The site on the target, a Streptomycetaceae nucleotidyl transferase of the AbiEii/AbiGii toxin family, posed a problem of mixed chemistry. Its largely helical surface placed a tryptophan and several aliphatic side chains among charged ones, mostly acidic. A binder had to cover the nonpolar groups without depriving the neighbouring charges of water or a polar partner.

Target sequence: MIGTKVRALADRGTVRDLIDVQAASRHRSTADLESLGRRRAQDEFSLEDLRDRLIGADWYEDEDYTAYGLTSRQIEELKAWALEWAEDLGARIHDENA

Starting binder, a 91-residue minibinder: SLKGKNLTPKERKKLKIKLGTIAQAAYMDFRYHVRKAREQGKSNADIRAIGNATLKYINDATDEELAVLGDEELIADVKAKKDAIREVAGL

Predicted structure:
């Protein structure tokens, strides 16, 4: 379930969570992913937590990603994907809270 | 005191990710807030205040745990972000 994967990313932010949501993102916009995560989290779903977990992708070691079979190129693509989403979220969170 | 002697390798990794994320998020938020302040015509004093608030936040959120963890690469990274904040804010 994609919404469950997005919630896991926001709650835990592990390398597996990042990989799973990146794979799902190939078929969904970031807005759709955010909405699906909110729908699965009947409790408060924090876009701020999601944003922080995405930033955290940059702080895992390459070994953490290669343990799942990612190449160096795939690691760089994942990190870029995560940071681009985090930057977009940050701007929207601040604009909406202002 | 949170000495590194009591942290497992897994706990040390989690702490490094936490601290790196805090500093990086604070830097990204700082850049956003400075951009918005300049668009709104805020003064140079207002820009310096944003910078000082960001530096205080990073110091308060990370100083103790950075010292406990003792990861020189992370310490250098956080310092570089604080230096960039000072430069951008005119401090």
């Amino acid at each position: 379930m994609i919404g469950t994967k997005v919630r896991a990313l926001a709650d835990r932010g592990t390398v597996r969570d990042l990989i799973d949501v990146q794979a799902a993102s190939r078929h969904r916009s970031t807005a759709d992913l955010e909405s699906l995560g909110r729908r699965r989290a009947q409790d408060e779903f924090s876009l701020e937590d999601l944003r922080d977990r995405l930033i955290g992708a940059d702080w895992y070691e390459d070994e953490d990603y290669t343990a799942y079979g990612l190449t160096s190129r795939q690691i760089e693509e994942l990190k870029a994907w995560a940071l681009e989403w985090a930057e977009d979220l940050g701007a929207r969170i601040h604009d909406e809270n202002a | 005191s949170l000495k590194g002697k009591n942290l497992t390798p897994k706990e040390r990794k989690k702490l490094k990710i936490k601290l790196g994320t805090i500093a990086q998020a604070a830097y990204m938020d700082f850049r956003y807030h400075v951009r918005k302040a300049r668009e709104q015509g805020k003064s140079n004093a207002d820009i310096r205040a944003i910078g000082n608030a960001t530096l205080k936040y990073i110091n308060d959120a990370t100083d103790e745990e950075l010292a406990v963890l003792g990861d020189e690469e992370l310490i250098a990274d956080v310092k570089a972000k604080k230096d960039a904040i000072r430069e951008v804010a005119g401090l």

The binder lay along the site mainly through helix 2, with L74 and D77 of helix 4 also touching target W59. All structures and effects were computed, and none was measured experimentally. Each variant was built on and compared with the baseline, the best design up to that point. All changes were in the binder.

## T21L, Q24E and M28I

For the binder in complex with the target, the T21L/Q24E/M28I variant was predicted to be strongly affinity-reducing. In the baseline, these helix 2 residues all packed against target I55, with Q24 also hydrogen-bonding to W59. The variant could not be placed reliably. Crowding at position 21 or added negative charge on an acidic surface may have contributed.

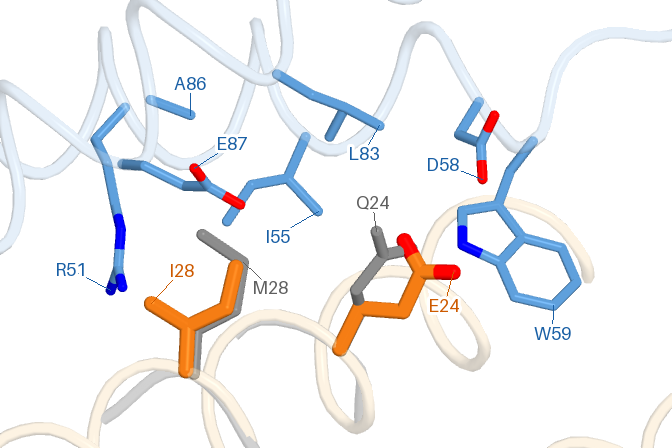
M28I and Q24E overlaid on the earlier pose near target I55, D58 and W59, with old side chains gray, new ones orange and target residues blue. These views use one predicted model apiece and draw its polar contacts as dashes; the text goes by what most predictions agree on, which may be fewer bonds.

## A25K and D29S

The predicted outcome of A25K with D29S was a large loss of engagement, and no dependable pose emerged. D29 had formed a salt bridge with target R51 and a hydrogen bond with H94. Serine lacked its charge, while lysine put a long cation where A25 had only grazed R51, D52 and I55.

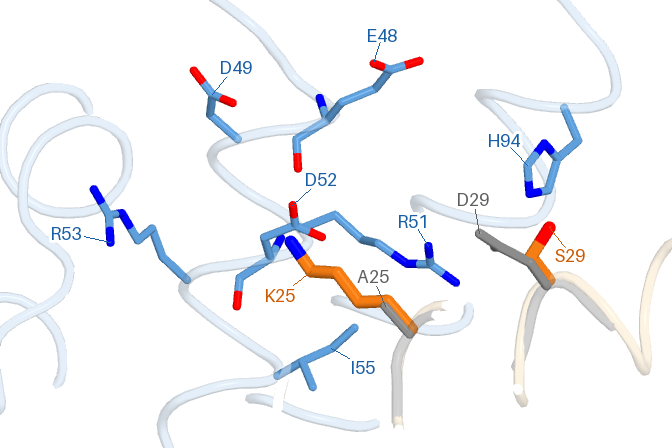
D29S and A25K overlaid on the earlier pose near target R51, D52 and H94.

## Q24K, D29E and K81Q

With Q24K, D29E and K81Q in place, modelled binding fell sharply. K24 traded the hydrogen bond to target W59 for a salt bridge with D58, E29 kept the aspartate's partners, and Q81 in helix 4 lost a marginal W59 contact. Binder Y32 and H33 also lost contacts around target A91, H94 and D95, suggesting that the longer side chains had disturbed the fit.

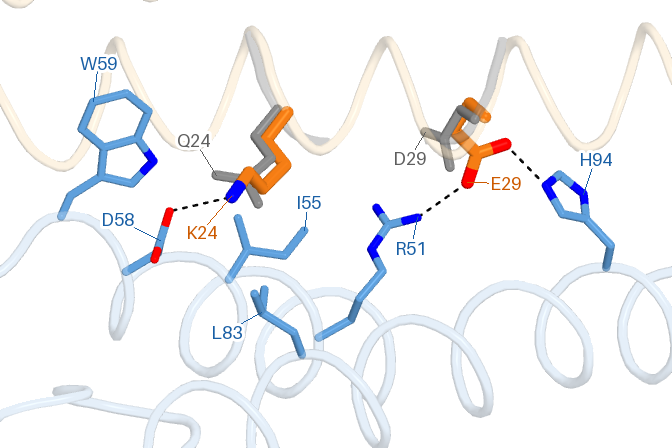
Q24K and D29E with target R51, D58, W59 and H94.

## M28I and H33E

Under M28I and H33E, predicted binding was worse. Methionine had reached target I55, A86 and E87, whereas the shorter, branched isoleucine reached only I55. E33 largely gave up the histidine's packing on target H94. Either loss could have been responsible.

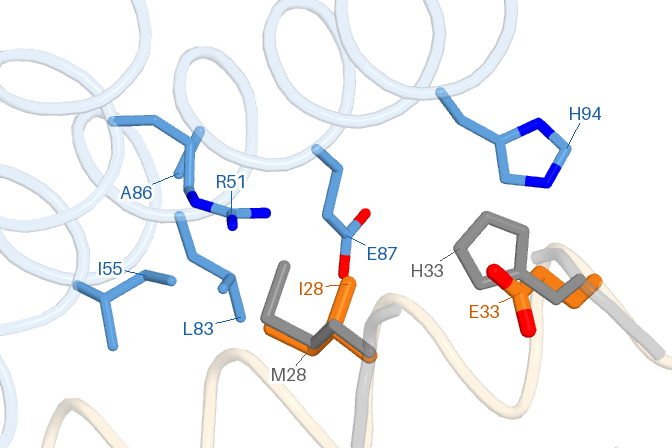
M28I and H33E with target I55, A86, E87 and H94.

## M28L and Q40K

With M28L and Q40K, affinity was expected to decrease. Leucine retained target I55 and E87 but lost A86, while position 40 made no stable contact in either form. As with isoleucine, methionine's greater reach was a plausible explanation, although neither replacement was tested alone.

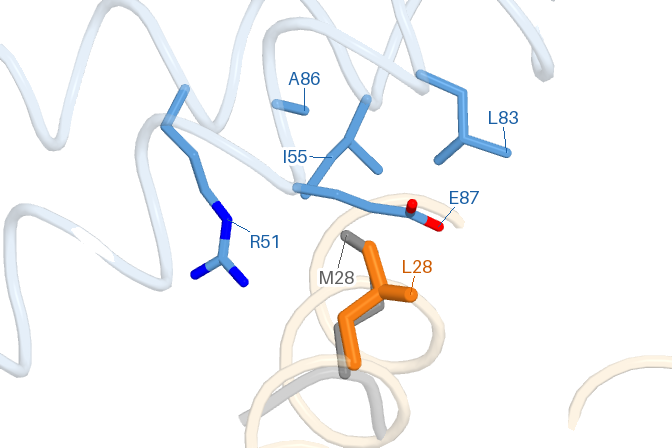
M28L with target I55, A86 and E87.

## I17V

Relative to the baseline, I17V was computed to bind more strongly, and it became the new baseline. Valine kept the packing on target W59 and Y60 and added G56. Binder K13 gained packing on target D64, while Y32 lost A91. Removing one methyl group may have let helix 2 settle closer to the glycine.

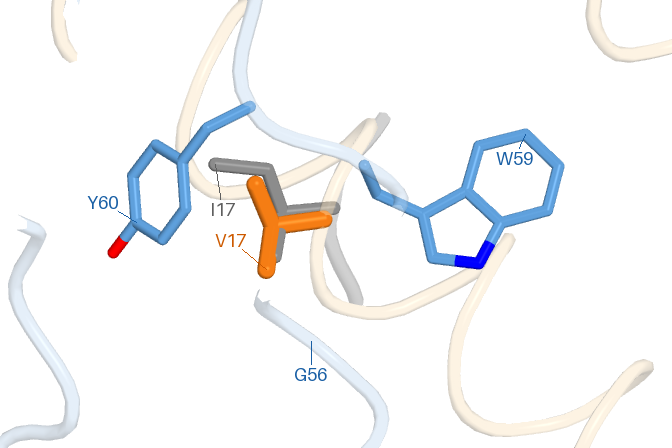
I17V with target G56, W59 and Y60.

## D29S and Y32S

In the modelled complex, the D29S/Y32S variant greatly reduced affinity and had no well-defined pose. Both original residues had packed on target H94, and D29 had also paired with R51. Two small serines probably left this end of the interface with too little surface and no complementary charge.

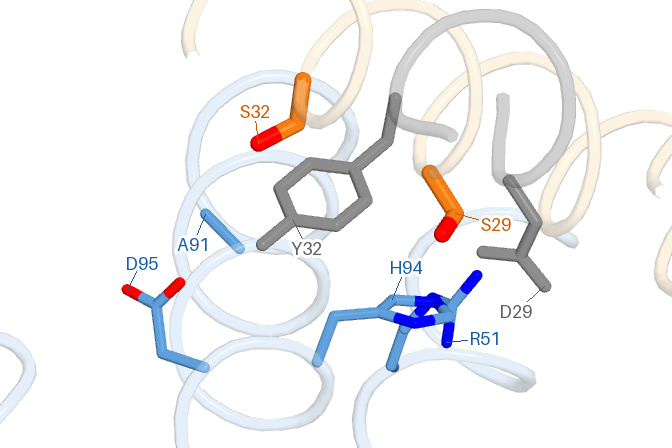
D29S and Y32S with target R51, H94 and D95.

## T21F, Q24I and D29A

The computed result of T21F, Q24I and D29A was a severe loss, with no credible placement. A bulky ring replaced the threonine against target D52 and I55. The other changes removed the groups bonding to D58 and W59 (from Q24 in this baseline) and to R51 and H94 (from D29). Their separate costs could not be resolved.

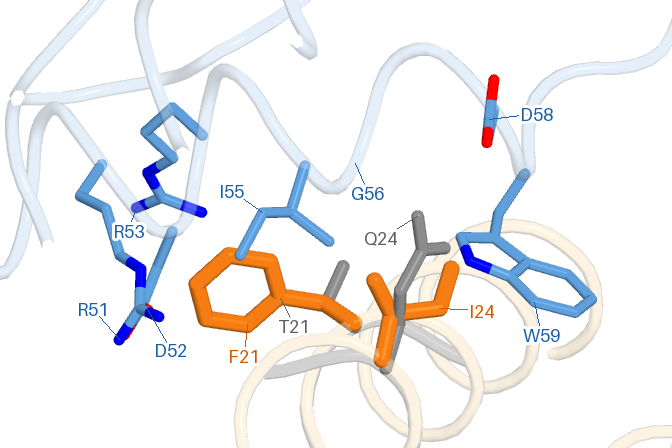
T21F and Q24I overlaid on the earlier pose near target D52, I55, D58 and W59.

## Q24N, A25M and D77V

Once Q24N, A25M and D77V were introduced, predicted binding dropped steeply. N24 packed on target I55 and W59 but made neither of glutamine's hydrogen bonds, perhaps being too short. M25 packed on I55 and V77 stayed on W59, while binder M28 lost L83 and H33 lost H94. The added nonpolar contacts apparently did not compensate.

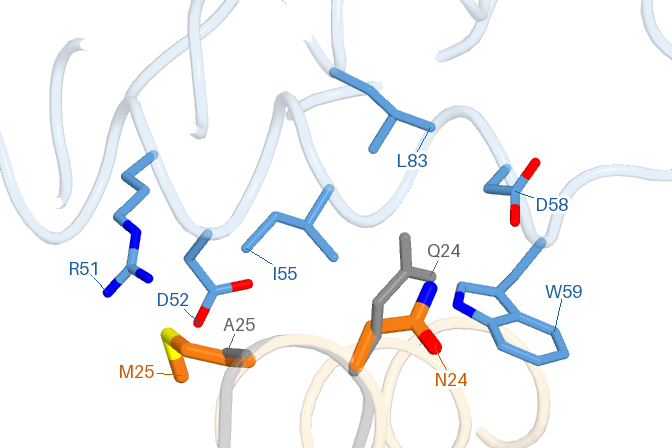
Q24N and A25M with target I55, D58, W59 and L83.

## L74Q

Under L74Q, computed binding to the target was worse. Both side chains packed on target W59, so the contacts alone did not explain the result. A polar amide was presumably a poorer neighbour for the indole ring than leucine.

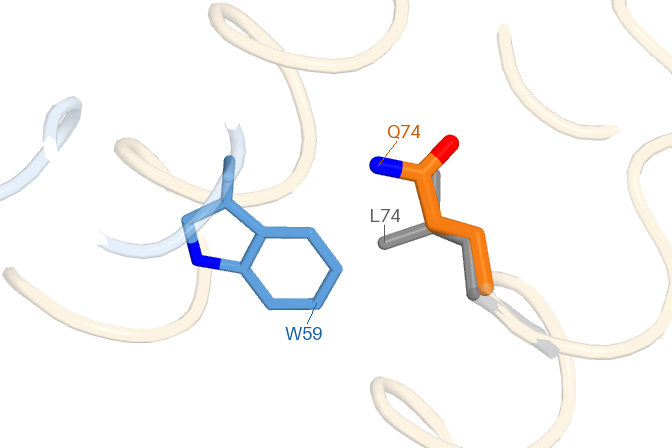
L74Q with target W59.

## Q24I, H33D and D77L

Given Q24I, H33D and D77L, affinity was expected to decrease greatly, and the binder's position became uncertain. Isoleucine could not reproduce Q24's hydrogen bonds, aspartate replaced the ring packed on target H94, and leucine brought more nonpolar bulk beside W59. Any of these could have mattered.

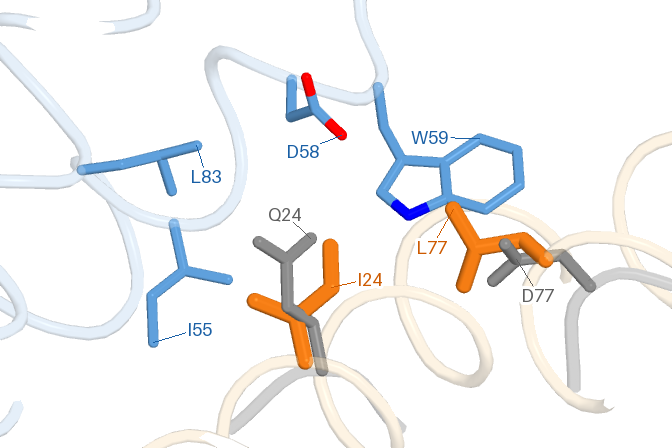
Q24I and D77L with target I55, D58 and W59.

## K16R, Q24V and D29P

Against the baseline, K16R with Q24V and D29P was predicted to be far weaker, yielding no trustworthy pose. Arginine preserved the charge with which K16 had paired with target E61. Valine and proline removed the polar groups at positions 24 and 29, and proline probably also distorted helix 2.

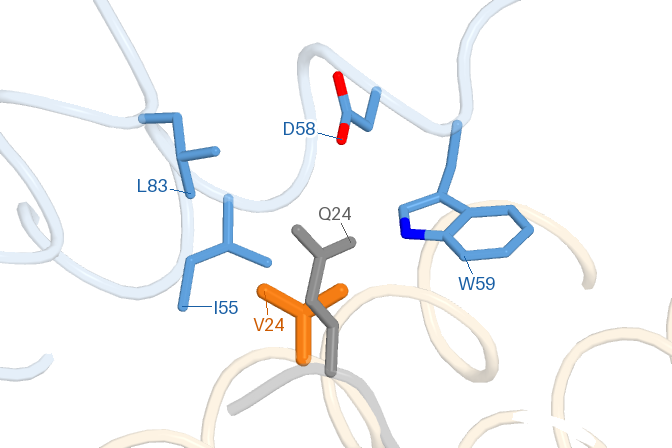
Q24V overlaid on the earlier pose near target I55, D58 and W59.

## K16R and N44Q

The K16R/N44Q variant was predicted to enhance affinity, and both changes were carried forward. Position 16 exchanged its salt bridge with target E61 for a hydrogen bond to the W59 backbone, while position 44 in helix 3 had no lasting contact. The backbone bond was the likelier cause, though it was not isolated. Arginine was thus unlikely to explain the preceding loss.

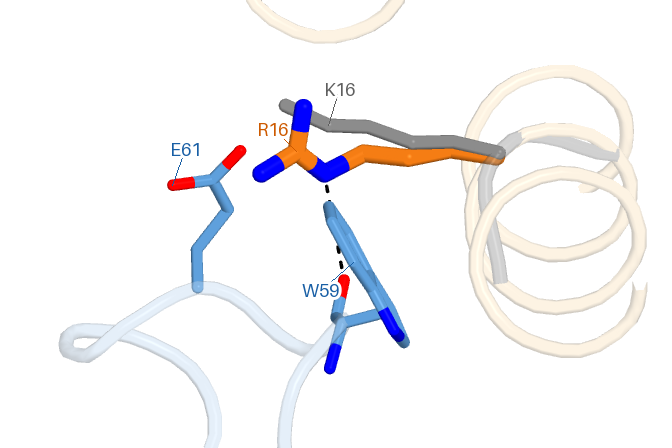
K16R with target W59 and E61.

## Q24H and D29N

The modelled outcome of Q24H with D29N was a large loss, without a convincing pose. Both replacements were polar, but asparagine could not form the salt bridge with target R51, and histidine differed in shape from the glutamine bridging D58 and W59. Polarity alone seemed insufficient.

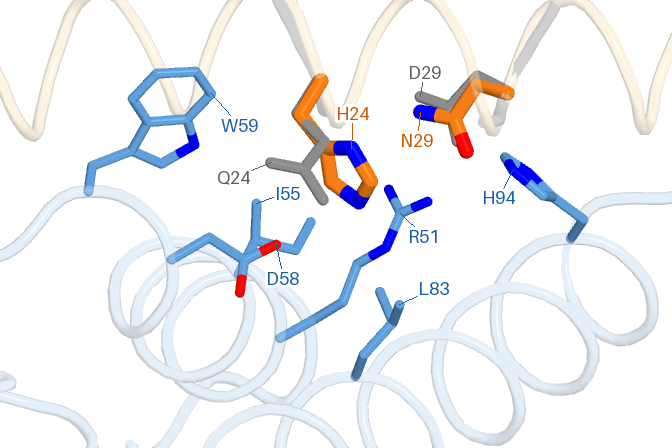
Q24H and D29N overlaid on the earlier pose near target R51, D58, W59 and H94.

## D46E

With D46E in place, predicted binding stayed about level, and the baseline was retained. This helix 3 position had no persistent target contact before or after the change, which also conserved its charge.

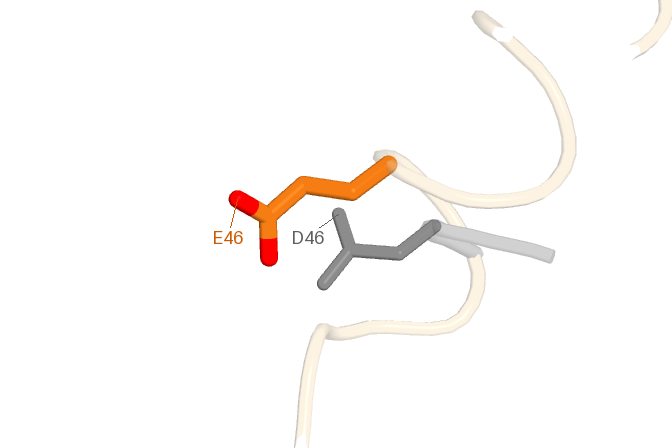
D46E, with no target residue close enough to be drawn.

## R16H, G51A and D77S

Under R16H, G51A and D77S, predicted binding was better, and all three entered the baseline. H16 kept the hydrogen bond to the target W59 backbone, S77 still packed on W59, and binder Q24 gained packing on it. A small, neutral residue may have suited the indole better than aspartate, and A51, without target contacts, may have stabilized helix 3. No single change could be credited.

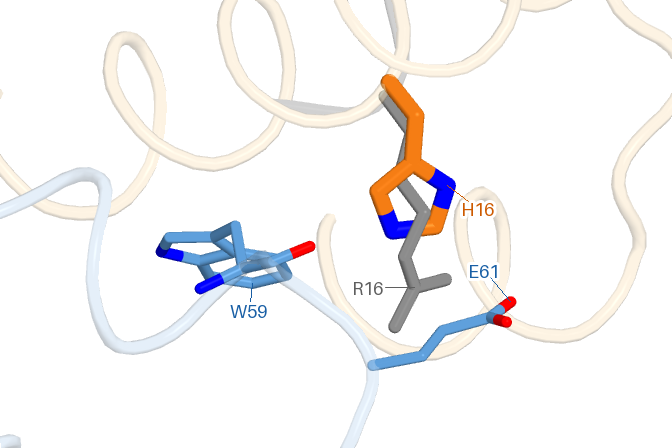
R16H with target W59 and E61.

## T21F

With T21F alone, affinity was expected to decrease sharply, and no reliable pose remained. Threonine had packed against target D52 and I55, where there was probably no room for a phenyl ring. Crowding would also fit the earlier losses in variants carrying L21 or F21.

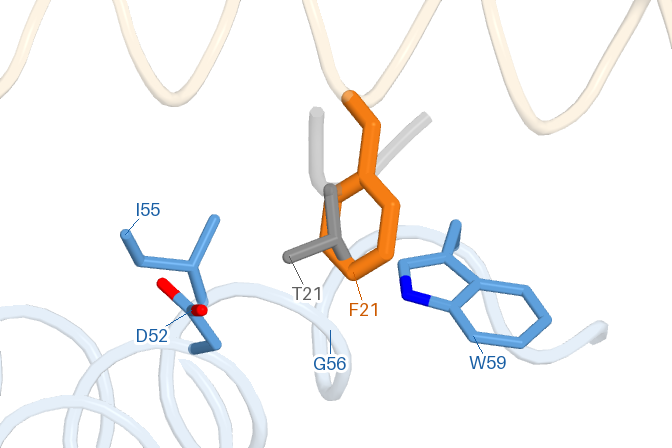
T21F with target D52, I55, G56 and W59.

## The resulting design

The best design combined K16H, I17V, N44Q, G51A and D77S. It was predicted to bind far better than the starting binder, through a confidently modelled interface.

Final sequence: SLKGKNLTPKERKKLHVKLGTIAQAAYMDFRYHVRKAREQGKSQADIRAIANATLKYINDATDEELAVLGDEELIASVKAKKDAIREVAGL

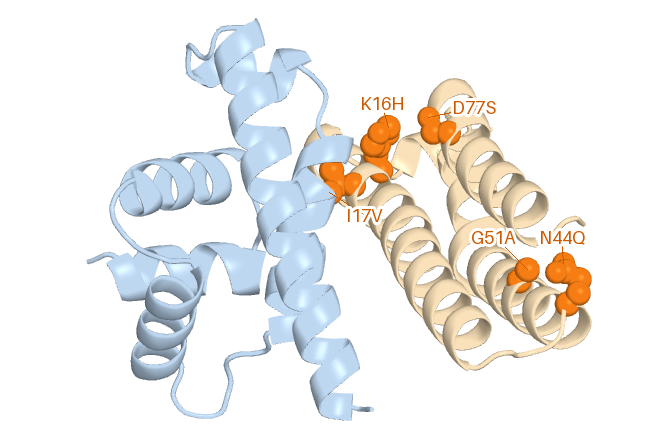
The final complex, with the target pale blue, the binder pale orange and side chains differing from the start as orange spheres.

The predictions favored close enclosure of target W59 by the binder: valine at 17, leucine at 74, and hydrogen bonds from histidine or arginine at 16 and from the G20 backbone. Serine at 77 was compatible with this arrangement. Around target I55, they favored a compact threonine at 21, a long, flexible methionine at 28, and glutamine at 24 to bond with D58 and W59. At the ends of the interface, binder K13 paired with target D64, D29 engaged R51 and H94, and Y32 packed on H94.

The clearest features to avoid were a bulky ring at 21 and a polar amide at 74. Every variant that replaced Q24, M28 or D29 also fared worse, although always alongside other changes. Overall, the models favored small adjustments around W59 that left the polar contacts of Q24 and D29 intact.